A minibinder and a Collinsella GIN domain, one mutant at a time

The starting design is a 75-residue minibinder with three helices and an acidic loop near its N-terminus. It lies against the strands and loops of its target, an auto-transporter adhesin head GIN domain-containing protein from Collinsella.

Target, possibly one domain of the full protein: MLEGTYAVSAQTPVGSKRGEVTFSHGANGALRAVLNVRGLNIALSSARAEGDFFELSGTISHVLMGKVPFTCTGSVEGDRLIATARSGSVSISLSGMRKELSGRTA

Starting design: SNSDDDDYSDEELVRRIIRVIRRIIRRIRRENRGKSEKEVVAIIRRTILNFLAVFYIFYPDEVGREALFISQKLI

Predicted starting complex, target first:
Amino acid sequence: MLEGTYAVSAQTPVGSKRGEVTFSHGANGALRAVLNVRGLNIALSSARAEGDFFELSGTISHVLMGKVPFTCTGSVEGDRLIATARSGSVSISLSGMRKELSGRTA
Amino acid sequence: SNSDDDDYSDEELVRRIIRVIRRIIRRIRRENRGKSEKEVVAIIRRTILNFLAVFYIFYPDEVGREALFISQKLI
């Protein structure tokens, strides 16, 4: 089960940063993912999932660096997320756990 | 054990970024020896811009700007 919000750690080539990844389905039923880091939301507009594996893509926009495409592949096993985001020769490893969203008792 | 967020100063971050950029430049030149200098420089410039754009997601914009300025001197 892929949907939910995951608290993740991103391992960049120069250090690490915490963030969140949220998977959901849009109005057309397509898988969507949003990365939140430092209050910035990066929506991933193209997504596929097969079983526990997912493949996402999107574009980073910066006023000086322009528009930069990226892809992210990974998997979810239970509550654990593992992924790699790539843009050109840049690779960022993501790992984390599904956030506790439920206090429900059935 | 203690890998949540790093605590590097902006100057330390720039230094780390430039170290990565130097490695990228060396690799690109090694992998593209048969190409013209113009082609190689274009590849290097695009790769550096892609790297810095990804970096912007995680770190303050001024760090990326300084790294870009320095990196242009390395090409």

The binder's second helix makes most of the contacts. Its Val54, Ile57 and Phe58 cover a largely nonpolar surface that includes the target's Val37, Ile60 and Ile92. The first helix rests on target Val14, the third reaches target His62, Leu64 and Met65, and the acidic loop runs along target Ser16 to Arg18.

Every effect on binding described here comes from computed structures and their evaluation, not from an experiment. Each mutant is built on and compared with the baseline, the best design so far.

Hypothetically, would S3K+D4F+I17V+F58E make this design worse or better at binding?

Prediction: Much worse. The mutant has no reliably modelled position on the target. Binder Phe58 normally covers target Ala10, Thr12, Lys17, Val37 and Ile92, and burying a charged glutamate there is probably costly, though the other changes may share the blame.

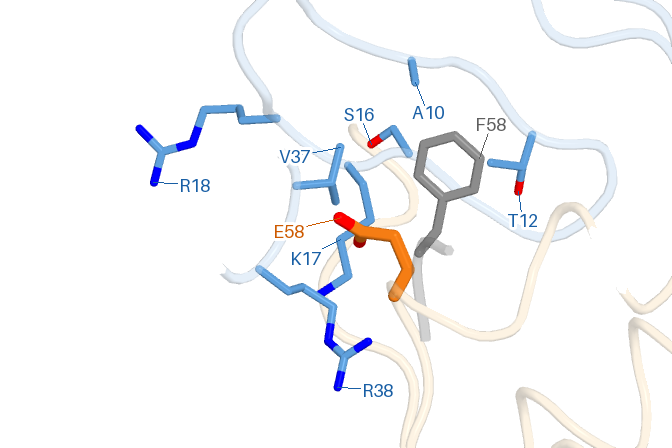
F58E overlaid on the baseline's pose, with the old side chain gray, the new one orange, and target residues including Ala10, Thr12, Lys17 and Val37 blue. The close-ups each come from a single predicted structure, whose polar contacts are dashed; a bond that most other predictions lack is treated as absent in the text.

Does R16K+R33K+F51L+P60K help or hurt?

Prediction: Neither. The binder's Lys16 still meets target Val14, and its Leu51 inherits phenylalanine's contacts with target Pro13 and Val90, suggesting that the ring is dispensable. Binder positions 33 and 60 have little or no contact either way.

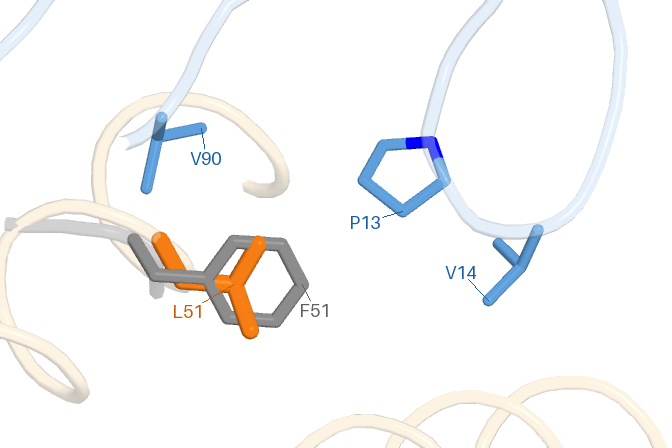
F51L beside target Pro13, Val14 and Val90.

Does D6E do anything to binding at all?

Prediction: Yes, it weakens it. In the acidic loop, Asp6 hydrogen-bonds to the backbone of target Ser16. Glutamate keeps the charge but adds a carbon, which may spoil that bond's geometry. The mutant's placement is too uncertain to confirm this.

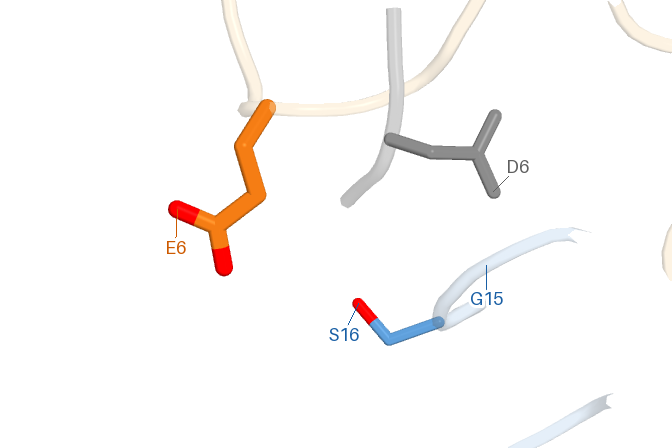
D6E beside target Gly15 and Ser16.

Would I57L make binding worse or better?

Prediction: Worse. Binder Ile57 nestles against target Val37, Ile42 and Ile60, whereas the leucine version finds no dependable pose. The two side chains are alike in size and hydrophobicity, so this patch seems sensitive to where the chain branches.

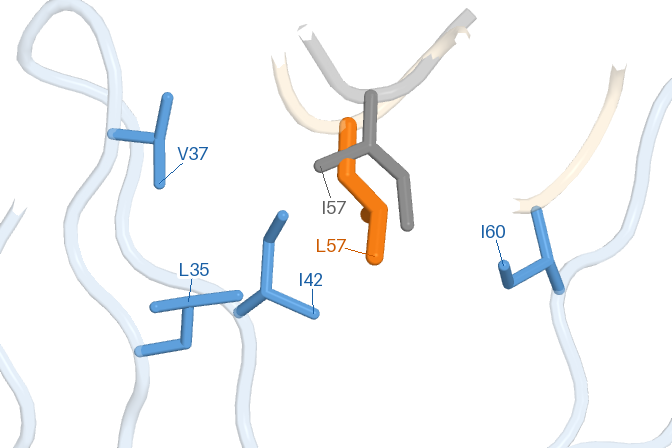
I57L among target Leu35, Val37, Ile42 and Ile60.

Does L49R+F51L+V54L+L68Y help or hurt?

Prediction: Helps. The binder's longer Leu54 gives up target Ile60 but reaches Phe70 and Ser87 while keeping Val90 and Ile92. Its Arg49 and Tyr68 both stay on target Met65, adding target Val68 and Leu64 respectively. Its Leu51 keeps target Val90 and loses Pro13.

Fuller coverage of nonpolar surface plausibly explains the gain, though no single change can claim it. This mutant becomes the baseline.

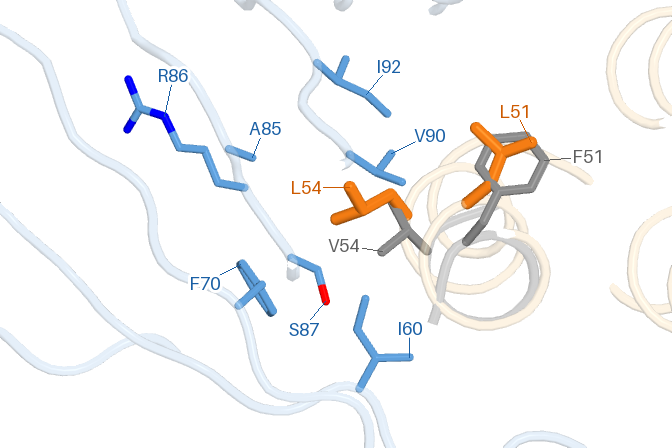
V54L and F51L with target Phe70, Ser87, Val90 and Ile92.

Does Y56S+Y59M+P60Q+R65Y affect binding at all?

Prediction: Not really, it's neutral. Replacing binder Tyr56 and Tyr59 removes hydrogen bonds to target His62 and Thr12, along with most of the packing from those positions. The binder's Gln60 only grazes target Arg38, as proline does, and its Tyr65 stays on target Leu64. The contacts don't explain why the losses cost so little.

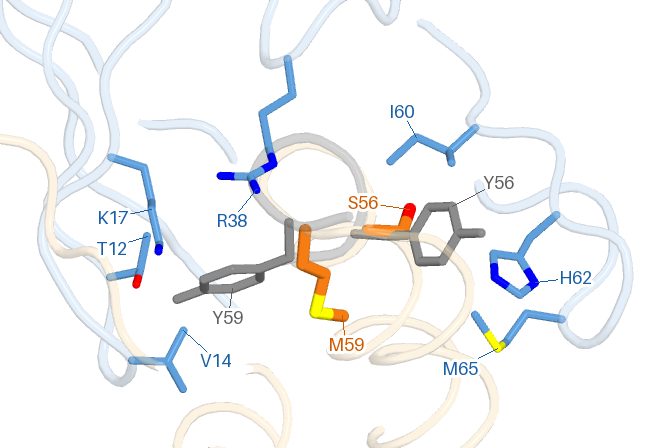
Y56S and Y59M with target Thr12, Val14, Lys17 and His62.

Would the design bind worse or better with F69N?

Prediction: Neither better nor worse. Phe69, on the binder's third helix, leans on target Leu64, which asparagine hardly reaches. Binder Arg65 and Tyr68 also cover that leucine, perhaps making the ring redundant.

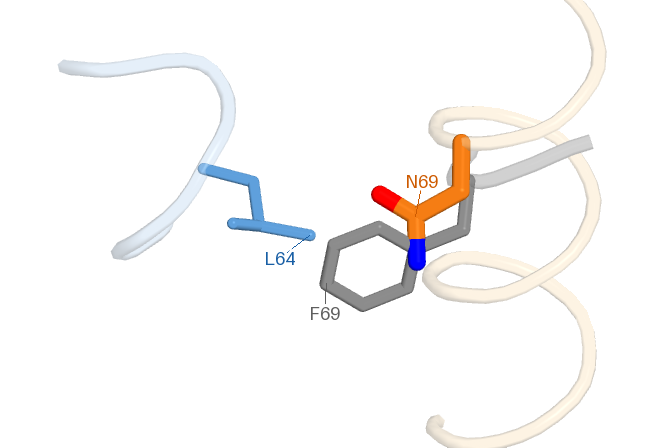
F69N beside target Leu64.

Does T47Y+L51F+A53I+Y56T help or hurt?

Prediction: Hurts. The binder's Tyr47, Phe51 and Ile53 add packing against target Val90, Pro13 and Met65 respectively, while its Thr56 loses the hydrogen bond to target His62. An earlier mutant tolerates losing that bond, so crowding from the bulkier residues, such as isoleucine in alanine's place, is one possible cause.

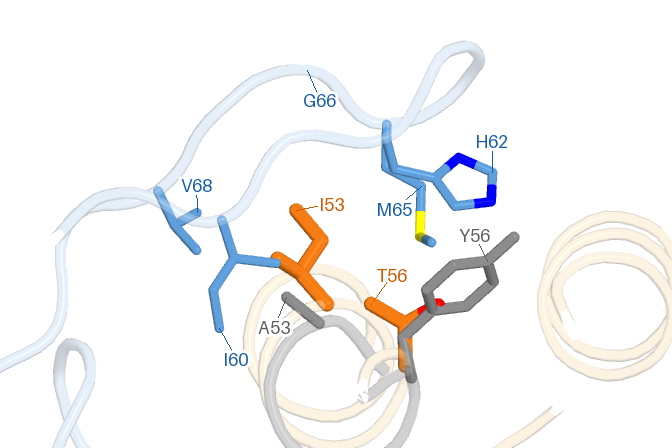
A53I and Y56T with target Ile60, His62, Met65 and Val68.

Does I17V+L54T+P60Y+F69V make any difference to binding?

Prediction: Yes, it weakens it. Binder Thr54 keeps only target Ile92, letting go of Phe70, Ser87 and Val90. The binder's Val69 leaves target Leu64, its Val17 settles onto target Val14, and its Tyr60 remains marginal. A short, polar residue on a nonpolar patch makes L54T the likeliest cause, but it isn't tested alone.

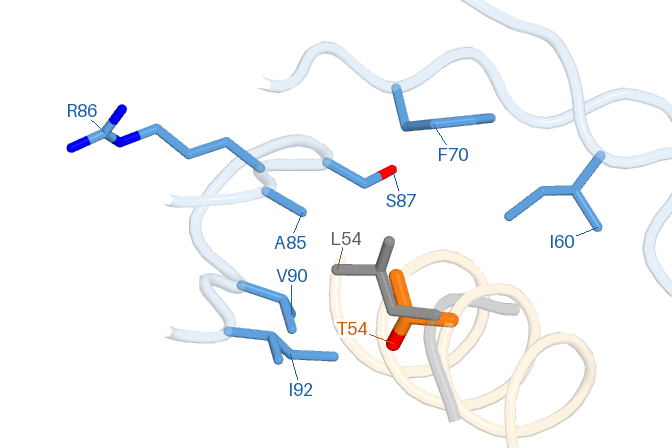
L54T with target Phe70, Ser87, Val90 and Ile92.

Hypothetically, would R49W make this a worse binder or a better one?

Prediction: Worse. Tryptophan touches the same target residues as arginine, Met65 and Val68, but binder Leu54 loses target Phe70. The rigid ring may nudge the second helix out of its best fit, even as the acidic loop gains contacts.

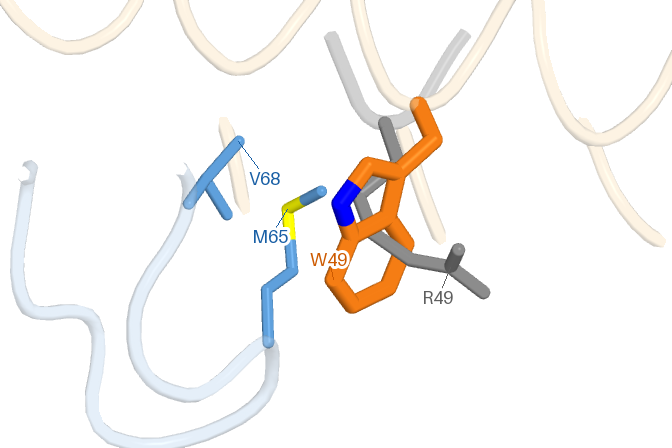
R49W beside target Met65 and Val68.

Does F58L help or hurt?

Prediction: Neither. Leucine keeps target Lys17 but loses Ala10 and Val37, while binder Asp61 gains a hydrogen bond to target His62. A smaller side chain seems acceptable here when it stays hydrophobic. The baseline keeps Phe58.

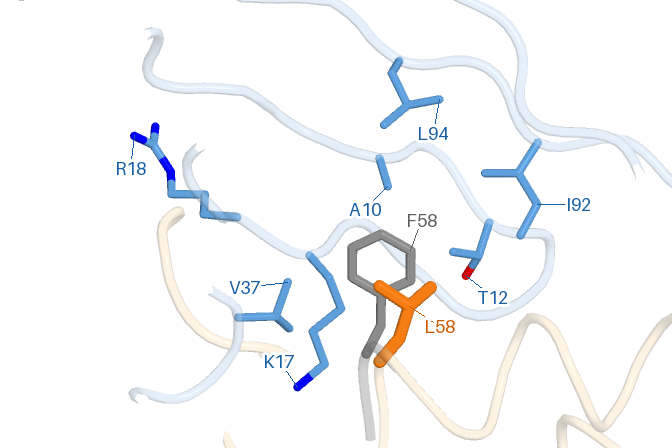
F58L with target Ala10, Lys17 and Val37.

Does F55L do anything to binding?

Prediction: Yes, it strengthens it greatly. On the second helix, Phe55 touches target Thr12, Pro13 and Ile92, while leucine touches only Thr12, so local contacts don't explain the gain. Farther away, binder Asp4 and Asp5 gain hydrogen bonds to target Ser16 and Arg18 respectively.

The smaller side chain may let the whole binder seat more comfortably. F55L joins the baseline.

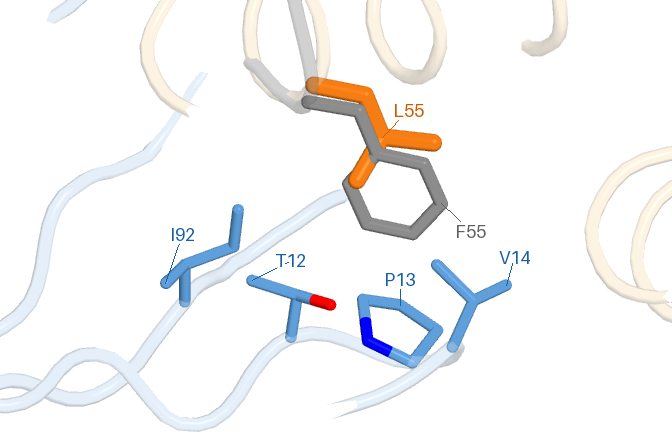
F55L with target Thr12, Pro13, Val14 and Ile92.

Would F58Q leave binding worse or better?

Prediction: Much worse. Glutamine abandons the patch around target Ala10, Val37 and Ile92 and merely brushes target His62. The binder shifts, and its acidic loop loses hydrogen bonds to target Ser16. Taken with the glutamate and leucine mutants, this suggests that position 58 is a hydrophobic anchor where even an uncharged polar group is unwelcome.

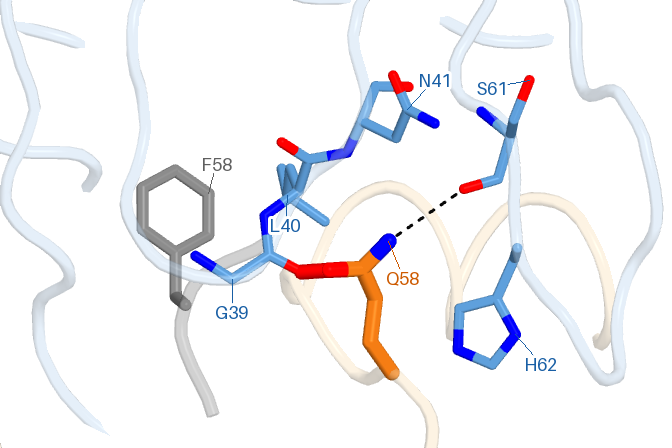
F58Q with the baseline binder overlaid on the mutant's pose, near target Gly39, Leu40, Asn41 and His62.

Does D4M+Y56S+F58W+Y59N help or hurt?

Prediction: Neither. Binder Trp58 covers the same target residues as phenylalanine, consistent with a hydrophobic anchor. The binder's Met4 disengages, its Ser56 loosens from target His62, and its Asn59 trades tyrosine's contacts for a hydrogen bond to target Lys17. Gains and losses could be cancelling.

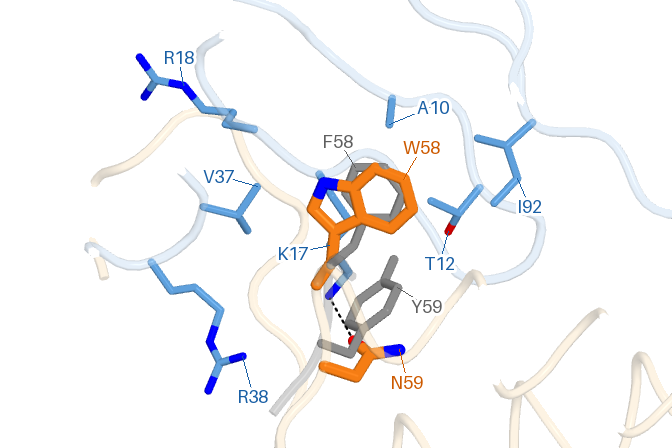
F58W and Y59N with target Ala10, Thr12, Lys17, Val37 and Ile92.

Does D5Q have any effect on binding?

Prediction: Not really, it's neutral. Binder Asp5 forms a salt bridge with target Arg18 and a hydrogen bond to its backbone, and glutamine loses both. Surface salt bridges compete with water and often contribute little, which may be the case here.

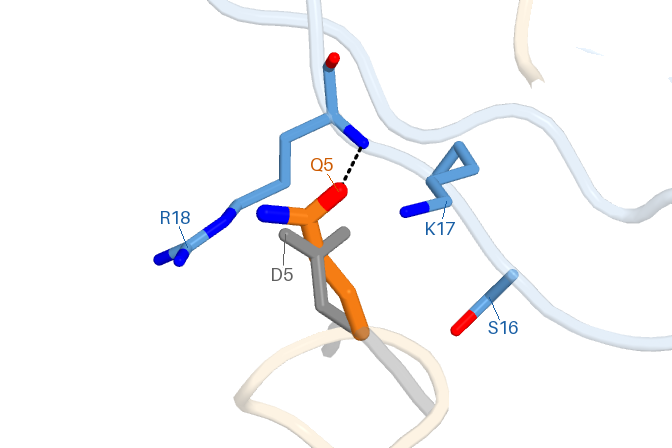
D5Q beside target Ser16, Lys17 and Arg18.

Would R16M+Y56F+Y59I+P60H make binding worse or better?

Prediction: Neither better nor worse. The binder's Met16 stays on target Val14. Its Phe56 keeps target His62, adds Met65, and hydrogen-bonds through its own backbone to target Arg38. That may offset binder Ile59 losing hydrogen bonds to target Thr12 and Gly15, and binder His60 leaving target Arg38.

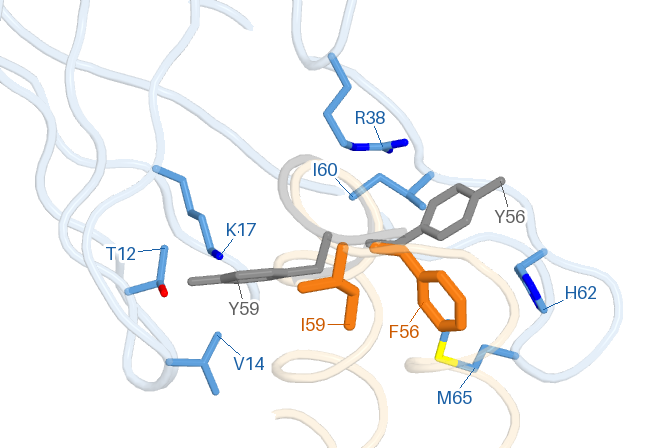
Y59I and Y56F with target Thr12, Val14, Arg38, His62 and Met65.

The best design of the series carries L49R+F51L+V54L+F55L+L68Y. It has a confidently modelled interface and is predicted to bind far better than the start.

Final design: SNSDDDDYSDEELVRRIIRVIRRIIRRIRRENRGKSEKEVVAIIRRTIRNLLALLYIFYPDEVGREAYFISQKLI

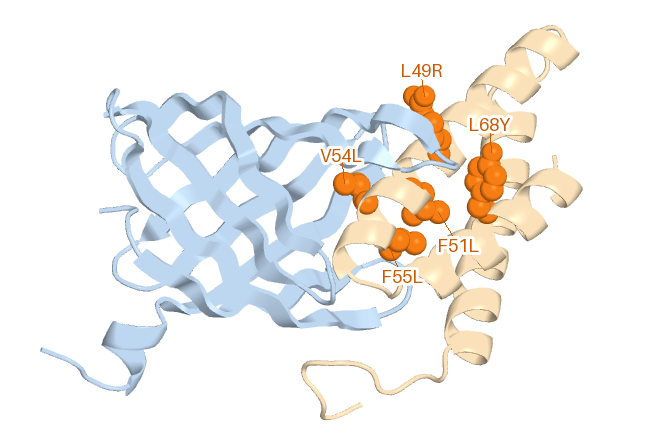
The whole final complex, with the target pale blue, the binder pale orange, and side chains that differ from the start as orange spheres.

The predictions favor a binder whose second helix carries the interface with well-fitted hydrophobic side chains. Position 58 does well with phenylalanine, tolerates leucine and apparently tryptophan, and fares badly with the polar residues tried. Isoleucine is preferred to leucine at 57, and leucine is strongly preferred to phenylalanine at 55. Arginine beats tryptophan at 49. Leu54, Tyr68 and a small Ala53 also look favorable, though that evidence comes from combined changes.

In the binder's acidic loop, the predictions favor aspartate at 6 against the target's backbone, while the salt bridge from Asp5 appears optional. Binder positions 16, 56, 59, 60, 65 and 69 show room for variation. The things to avoid are polar side chains on the nonpolar patches under 58 and probably 54, and bulk added to the second helix simply to touch more of the target.